# Swapping residues in a nanobody against a CBS domain protein

The surface covered by this nanobody, on a CBS domain-containing protein from Candidatus Glassbacteria, was a mixed one. It included a short, charged helical turn, a hydrophobic patch formed by loop and strand residues, a glycine-glutamate turn, and the side of a helix bearing a tyrosine.

Target sequence: MEKVSDMLKVKGSQVLTIYEDKTIADAVAVLVEHNIGSLIVMDHQHKIAGIITERDVLRLTHRHSRDFLGLKVKDGMTRKDDLIVGVLEDTLDYIMQVMTQNKIRHVPIIQGERLLGLLSIGDVVKAQLHAATTENHYLRDYLGDKYPA

Starting nanobody sequence: QVQLVESGGGLVQAGGSLKVSCAASGRTISTYTVAWFRQAPGKEREFVSGIRRDGYTYYADSVKGRFTISRDNTKNTVSLQMDSLKPEDTAVYYCAASPGGRWFSIKPEYFDYWGQGTQVTVSS

Predicted structure:
């Protein structure tokens, strides 16, 4: 897959969410139950407020030791205005560069004011590995035809 | 590396219209989030309007309904049409670009490339 739009057709646009006034304990429960690394945070108007990740939780354990589980999600999340985002026409190579350069593992995909999906570094790596494996199979088939045993 | 050059500034009477343009060279402008900022004497640089890579446009409340940002990919330019101008719109207008882009890139520190600015003066 070469573009974000192609990736979203395969992965889909499903994202898990949590309200900003829930606790970090609530967020951890969802992350663990679904075996996922991040949640989209929603405000009371049902609009995107930010993202909360396992890394954000880890930072909170360092700064707040015993009390971090009772903090609100909005106090630990990366706020929407600070999120680096992708669009449908972005290439997966570009998204990988953004993730590595900014040391982030998740990039929300938007169009206008709408959230279309959330790409993880795992999603991108899986897609790039699949493309490389497919090309390798074509090369082996070509070479096998050209030099039959 | 993109280079940005603003043009179209000048003197206009209150209630009038003016169009400023930002020409890009070195790279295709549509791969950047582009925004206009302005700075009046003695004030901090403030966000005016932006256009994202996906074409979505957004505006500061103070200019919403009066200003229109647009992009022309064939000319590799971003323009700001300013209607119903007021004396408080007087400022140096800067074009800025960012390859990364955020949901709404409104802070100057989110932009990597800047033009030299063009003066807009609105007389009463």
């Amino acid at each position: 897959m070469e573009k974000v739009s192609d990736m979203l057709k395969v992965k889909g646009s499903q994202v898990l969410t949590i309200y900003e006034d829930k606790t970090i304990a609530d967020a951890v429960a969802v992350l663990v139950e679904h075996n996922i690394g991040s949640l989209i945070v929603m405000d009371h108007q049902h609009k995107i407020a930010g993202i909360i990740t396992e890394r954000d939780v880890l930072r909170l354990t360092h700064r707040h030791s015993r009390d971090f589980l009772g903090l609100k999600v909005k106090d630990g999340m990366t706020r929407k205005d600070d999120l680096i985002v992708g669009v449908l026409e972005d290439t997966l190579d570009y998204i990988m560069q953004v993730m590595t350069q900014n040391k982030i593992r998740h990039v929300p995909i938007i169009q206008g004011e709408r959230l279309l999906g959330l790409l993880s570094i795992g999603d991108v790596v899986k897609a790039q590995l699949h493309a490389a494996t497919t090309e390798n199979h074509y090369l082996r088939d070509y070479l096998g035809d050209k030099y039959p045993a | 590396q993109v280079q940005l050059v603003e043009s179209g500034g000048g003197l206009v009477q209150a209630g009038g219209s003016l169009k400023v343009s930002c020409a890009a060279s070195g790279r295709t402008i549509s791969t950047y989030t582009v925004a206009w900022f302005r700075q009046a004497p003695g004030k901090e640089r403030e966000f005016v309007s932006g256009i994202r890579r996906d074409g979505y446009t957004y505006y500061a409340d103070s200019v919403k309904g009066r200003f229109t940002i647009s992009r022309d990919n064939t000319k590799n330019t971003v323009s700001l049409q300013m209607d119903s101008l007021k004396p408080e719109d007087t400022a140096v207008y800067y074009c800025a670009a960012s390859p990364g882009g955020r949901w709404f890139s409104i802070k100057p520190e989110y932009f990597d490339y800047w033009g030299q600015g063009t003066q807009v003066t609105v007389s009463s």

Residues are numbered sequentially along each chain, with no antibody scheme. At the start, the binder's CDR2 (Arg52, Arg53, Asp54 and Tyr56) met target Val85, Val87, Asp90, Ile110, Gly112 and Glu113. In CDR3, Arg102 lay along target Asp82, Leu83 and Ile84, and Trp103 sat among target Ile48, Lys80, Val85, Ile110 and Leu115. Binder Pro99 reached target Tyr94, while binder Lys107 and Tyr110 engaged target Asp82.

All structures and binding outcomes here were computed, and none was measured. Each variant was built on, and compared with, the best design so far, called the reference.

1. Phe104→Arg, in CDR3, was predicted to bind better and became the reference. The phenylalanine had only grazed target Glu113. The arginine lay against target Asp81 and formed a salt bridge with it, and their backbones shared a hydrogen bond. Binder Trp103 also gained contact with Asp81. A positive side chain probably suited this acidic turn better than a ring with little to rest on.

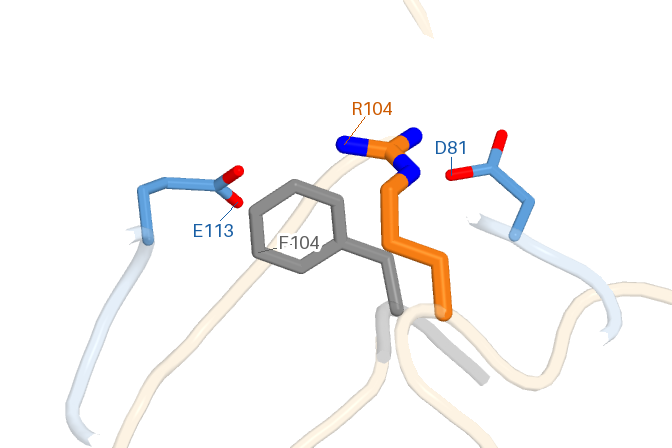
Phe104→Arg with target Asp81 and Glu113, showing the old side chain in gray, the new one in orange and target residues in blue. Throughout, dashed lines are the polar contacts of just the one model drawn; a bond that most other predictions lack is treated as absent in the text.

2. Arg102→His + Trp103→Gln + Arg104→His, all in CDR3, was predicted to bind far worse, and the reference stood. The original residues had spanned the target from Lys80 to Val85 and reached Ile48, Ile110 and Glu113. The variant could not be placed reliably, so its contacts were unknown. Histidine is shorter than arginine and mostly neutral, and glutamine lacks tryptophan's broad nonpolar face. Any of these losses could have mattered.

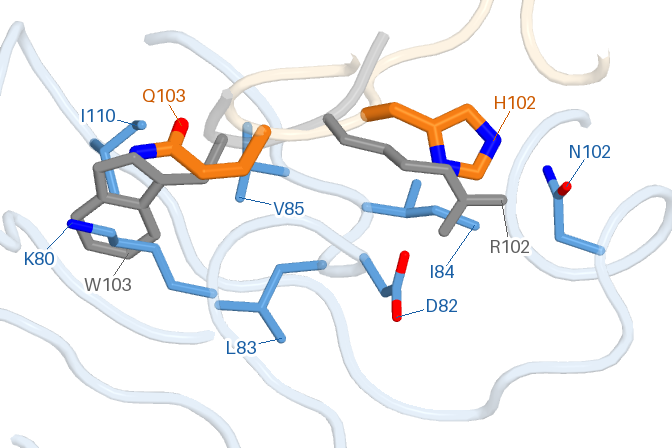
Trp103→Gln + Arg102→His with target residues including Lys80, Asp82, Leu83, Ile84, Val85 and Ile110.

3. Thr31→Arg, in CDR1, left predicted binding about the same and was not kept. Neither the threonine nor the arginine held a steady contact with the target. Adding positive charge near an acidic site evidently achieved little when the side chain had no partner.

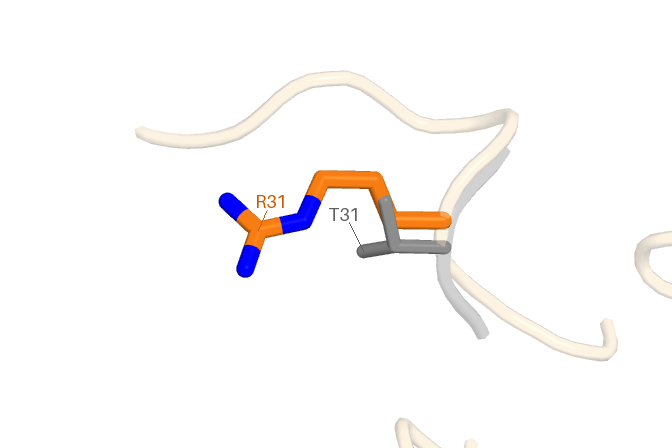
Thr31→Arg, with no target residue near enough to be drawn.

4. With Arg52→Phe + Asp54→Arg + Trp103→Met, the nanobody was predicted to bind far worse, and the swaps were discarded. In the reference, CDR2 residues Arg52 and Asp54 each hydrogen-bonded to the backbone of target Gly112 while resting on target Ile110 and Val87, respectively. Binder Trp103 covered the hydrophobic patch. No dependable model of the new complex emerged. The variant removed a hydrogen-bonding side chain, reversed a charge and traded a large ring for a flexible chain all at once, so no single swap could be blamed.

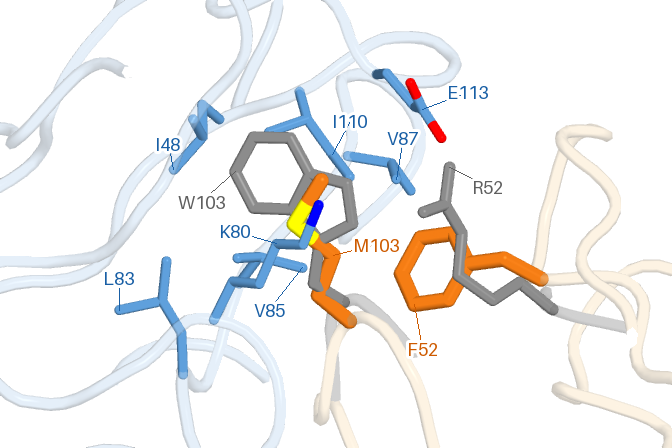
Trp103→Met + Arg52→Phe with target Ile48, Lys80, Leu83, Val85, Val87, Ile110 and Glu113.

5. Arg102→Asn + Ser105→Gly + Lys107→Arg, in CDR3, gave a far worse binding prediction and was dropped. Binder Arg102 had hydrogen-bonded to the backbone of target Asp82 and lain along Asp82 to Ile84, whereas the asparagine only skimmed that stretch. Binder Trp103 and Arg104 also lost their close fit against target Asp81, and Arg104 lost its backbone bond there. Binder position 105 had no steady contact before or after, and Arg107 preserved the salt bridge to target Asp82. The contacts therefore pointed to position 102, though this variant could not isolate it.

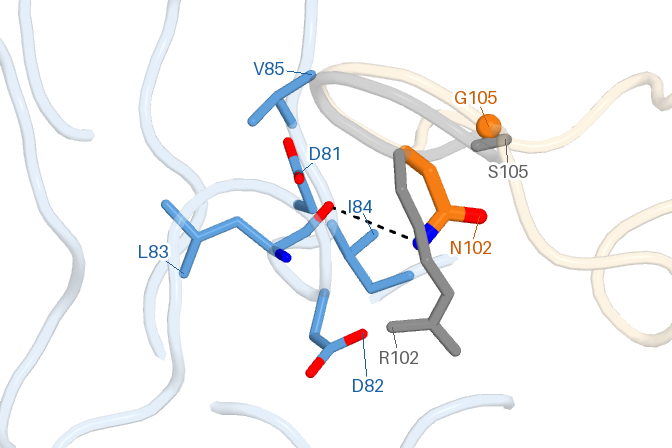
Arg102→Asn + Ser105→Gly with target Asp81, Asp82, Leu83, Ile84 and Val85.

6. Arg52→Asp, in CDR2, was predicted to bind far worse, so arginine stayed. Its long side chain had leaned on target Ile110 and hydrogen-bonded to the backbone of target Gly112. With aspartate, the nanobody's position on the target became uncertain. Aspartate was probably too short to do either job, and it cannot donate a hydrogen bond from its charged side chain. Repulsion from target Glu113 may have added to the cost.

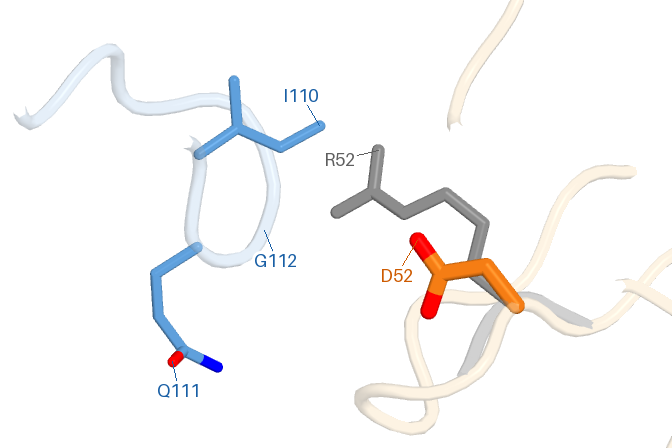
Arg52→Asp, with the variant laid onto the reference's pose beside target Ile110, Gln111 and Gly112.

7. Pro99→Lys, in CDR3, was predicted to bind about as well as the reference and was not adopted. Lysine kept the backbone hydrogen bond that proline had made to target Tyr94, but its side chain added no contact. Elsewhere, binder Arg104 lost its salt bridge and backbone bond to target Asp81. The contacts did not explain why this cost nothing, which is a reason for caution when reading any single modelled bond.

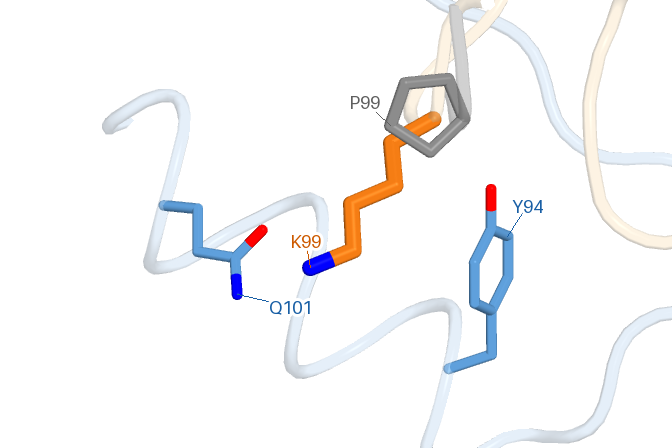
Pro99→Lys with target Tyr94 and Gln101.

8. For Arg102→Tyr, the prediction was worse binding, and the reference was retained. The tyrosine still rested against target Asp82 and Ile84, but it gave up arginine's contact with target Leu83 and the hydrogen bond to the Asp82 backbone. Next door, binder Trp103 lost touch with target Asp81, and binder Arg104 lost its polar bonds to that residue. A large ring apparently replaced only part of what arginine supplied.

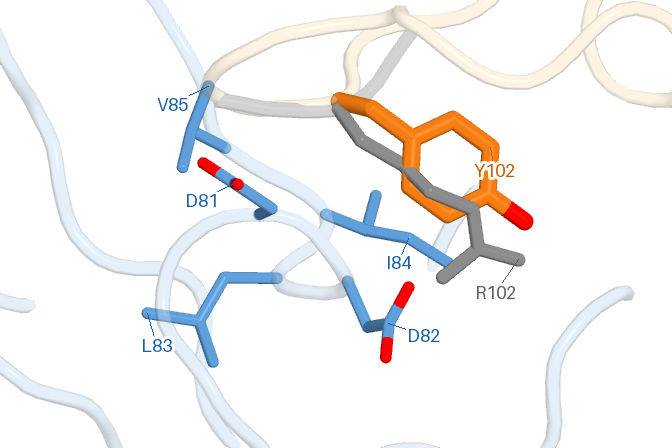
Arg102→Tyr with the target segment from Asp81 to Val85.

9. Arg102→Ser was predicted to bind far worse and was set aside. Where arginine had run along target Asp82, Leu83 and Ile84, the serine variant yielded no trustworthy arrangement from which to read contacts. Serine can form hydrogen bonds but has little reach or surface. Since it fared worse than tyrosine, size seemed to matter here.

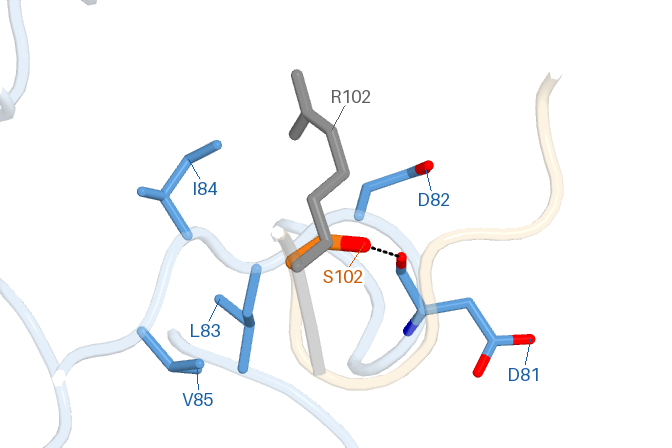
Arg102→Ser with target Asp81, Asp82, Leu83, Ile84 and Val85.

10. Asp54→Asn, in CDR2, made predicted binding far worse and was not carried forward. The asparagine stayed against target Val87 but lost the hydrogen bond to the backbone of target Gly112. Other contacts shifted too. Binder Trp103 and Arg104 lost contacts with target Asp81 and gained ones with target Leu115 and Glu113, respectively, while binder Arg53 gained a hydrogen bond to target Tyr94. These gains did not compensate. Aspartate and asparagine are nearly the same shape, so the carboxylate, a stronger hydrogen-bond acceptor, may have helped hold the nanobody in register.

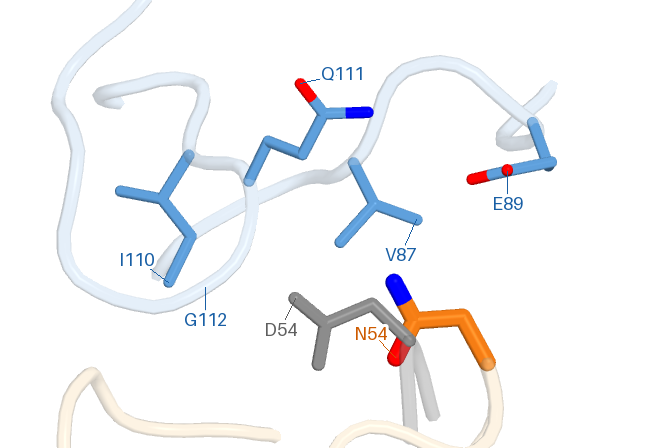
Asp54→Asn with target Val87, Glu89, Ile110, Gln111 and Gly112.

11. Arg102→Asn on its own was predicted to bind far worse, leaving the reference unchanged. Here the asparagine kept the hydrogen bond to the backbone of target Asp82 and the contact with target Leu83, but it no longer fitted closely against Asp82 or Ile84. Binder Trp103 and Arg104 again lost interactions with target Asp81. This swap was thus enough to produce a loss like that of variant 5. The hydrogen bond alone seemed insufficient: among the residues tried here, only arginine combined it with contact along the whole stretch.

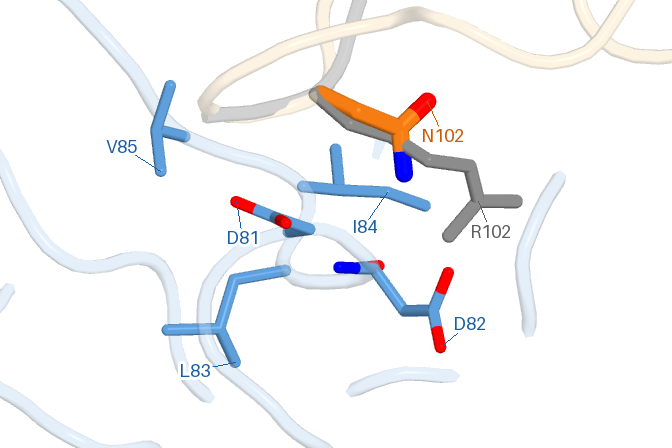
Arg102→Asn with the target segment from Asp81 to Val85.

12. The Arg104→Gly variant was predicted to bind worse, so the arginine remained. Glycine preserved the backbone-to-backbone hydrogen bond with target Asp81, but the salt bridge and side-chain contact were gone. A new contact between binder Trp103 and target Leu115 did not make up the difference. This suggested that variant 1 had gained from the arginine side chain itself, beyond the removal of phenylalanine.

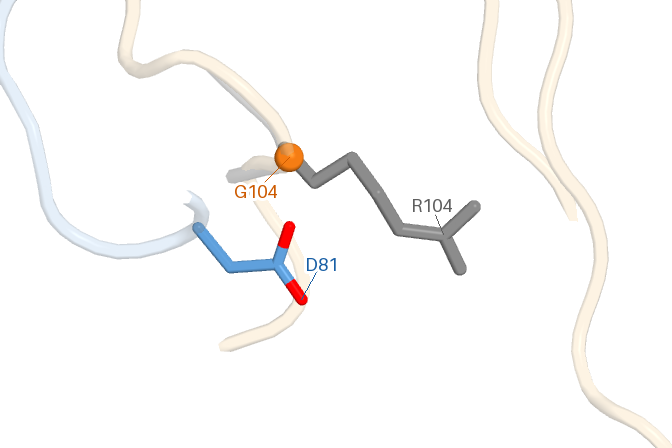
Arg104→Gly with target Asp81.

13. Pro99→Phe was predicted to bind better, and it joined Arg104 in the new reference. Proline had offered only a backbone hydrogen bond to target Tyr94. The phenylalanine settled against Tyr94, Gln97, Val98 and Gln101 on the target helix, while the backbone of binder Gly100 took over the bond to Tyr94. Because lysine at this position had changed little, the gain probably came from the ring covering the helix face and not simply from removing proline.

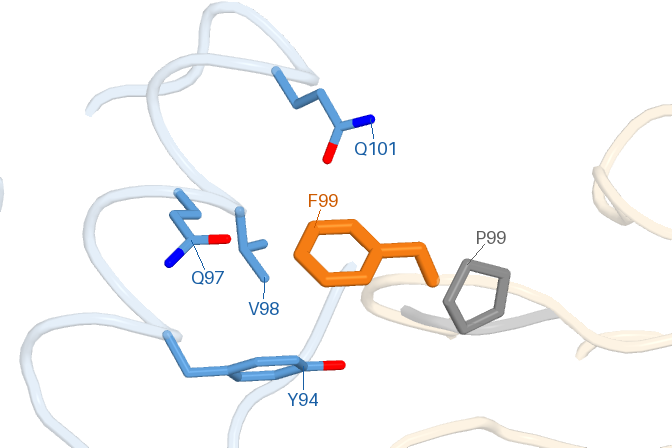
Pro99→Phe with target Tyr94, Gln97, Val98 and Gln101.

14. Thr31→Arg, now on the reference carrying Phe99, made no appreciable difference to predicted binding and was not kept. In this background the threonine's backbone hydrogen-bonded to target Tyr94. The arginine only brushed that tyrosine, while binder Arg53 gained a hydrogen bond to it. The loss and the gain may have roughly cancelled.

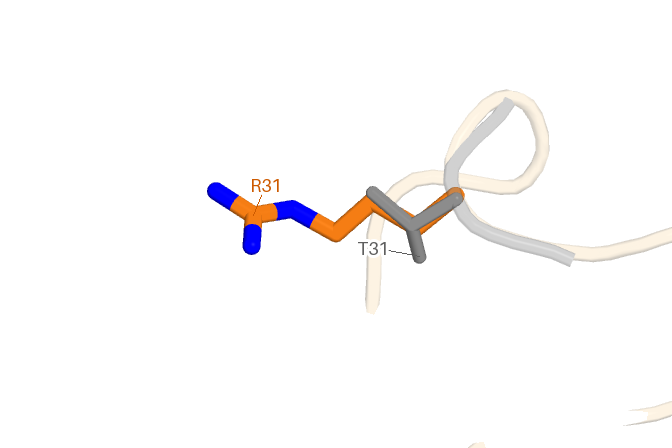
Thr31→Arg, with no target residue close enough to appear.

15. Thr31→Arg + Tyr56→Trp + Ser105→Gly, one swap in each CDR, was predicted to bind better and became the reference. Binder Arg31 kept the backbone hydrogen bond to target Tyr94 and also lay against it. Binder Trp56 covered target Gly112 and Glu113 as the tyrosine had, though without the hydrogen bond to Glu113. Binder Gly105 lightly touched target Asp81, where serine had made no steady contact, and binder Tyr110 gained close contact with target Asp82. A broader ring or a more flexible CDR3 might have helped, but neither swap was tested alone. Thr31→Arg had been neutral by itself, so the credit belonged to the combination.

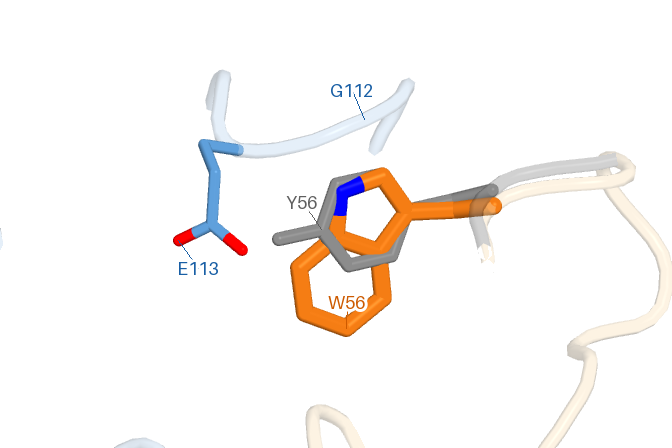
Tyr56→Trp with target Gly112 and Glu113.

Variant 15 was the best design overall. It carried Thr31→Arg + Tyr56→Trp + Pro99→Phe + Phe104→Arg + Ser105→Gly, had a confidently modelled interface, and was predicted to bind far better than the starting nanobody.

Final nanobody sequence: QVQLVESGGGLVQAGGSLKVSCAASGRTISRYTVAWFRQAPGKEREFVSGIRRDGWTYYADSVKGRFTISRDNTKNTVSLQMDSLKPEDTAVYYCAASFGGRWRGIKPEYFDYWGQGTQVTVSS

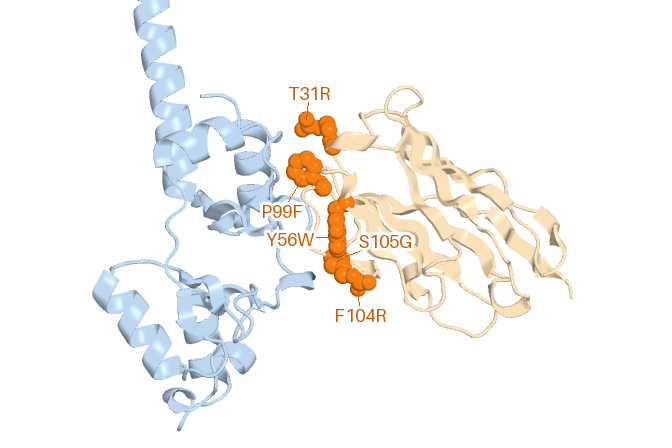
The final complex, with the target in pale blue, the binder in pale orange and the side chains that differ from the start as orange spheres.

Against this target, the predictions favored a CDR3 with large side chains running along target Lys80 to Val85, with backbone hydrogen bonds from binder Gly101, Trp103 and Arg104. Binder position 102 did best with arginine, which offered both length and a hydrogen bond to the backbone of target Asp82. Position 104 also favored arginine, set against target Asp81, although its salt bridge was absent from the final model. Between them, Trp103 covered the hydrophobic patch. It was only replaced alongside other residues, so its importance was inferred mainly from its contacts.

In CDR2, the predictions favored Arg52 and Asp54, both bonded to the backbone of target Gly112. Binder Arg53, paired with target Asp90, was never varied, and position 56 accommodated either tyrosine or tryptophan. Phenylalanine at binder position 99 extended the interface across the target helix around Tyr94. The changes to avoid were shortening Arg102 or making it aromatic, putting an acid at position 52, neutralizing Asp54 and stripping the side chain from position 104. Positive charge added without a partner on the target brought no predicted gain.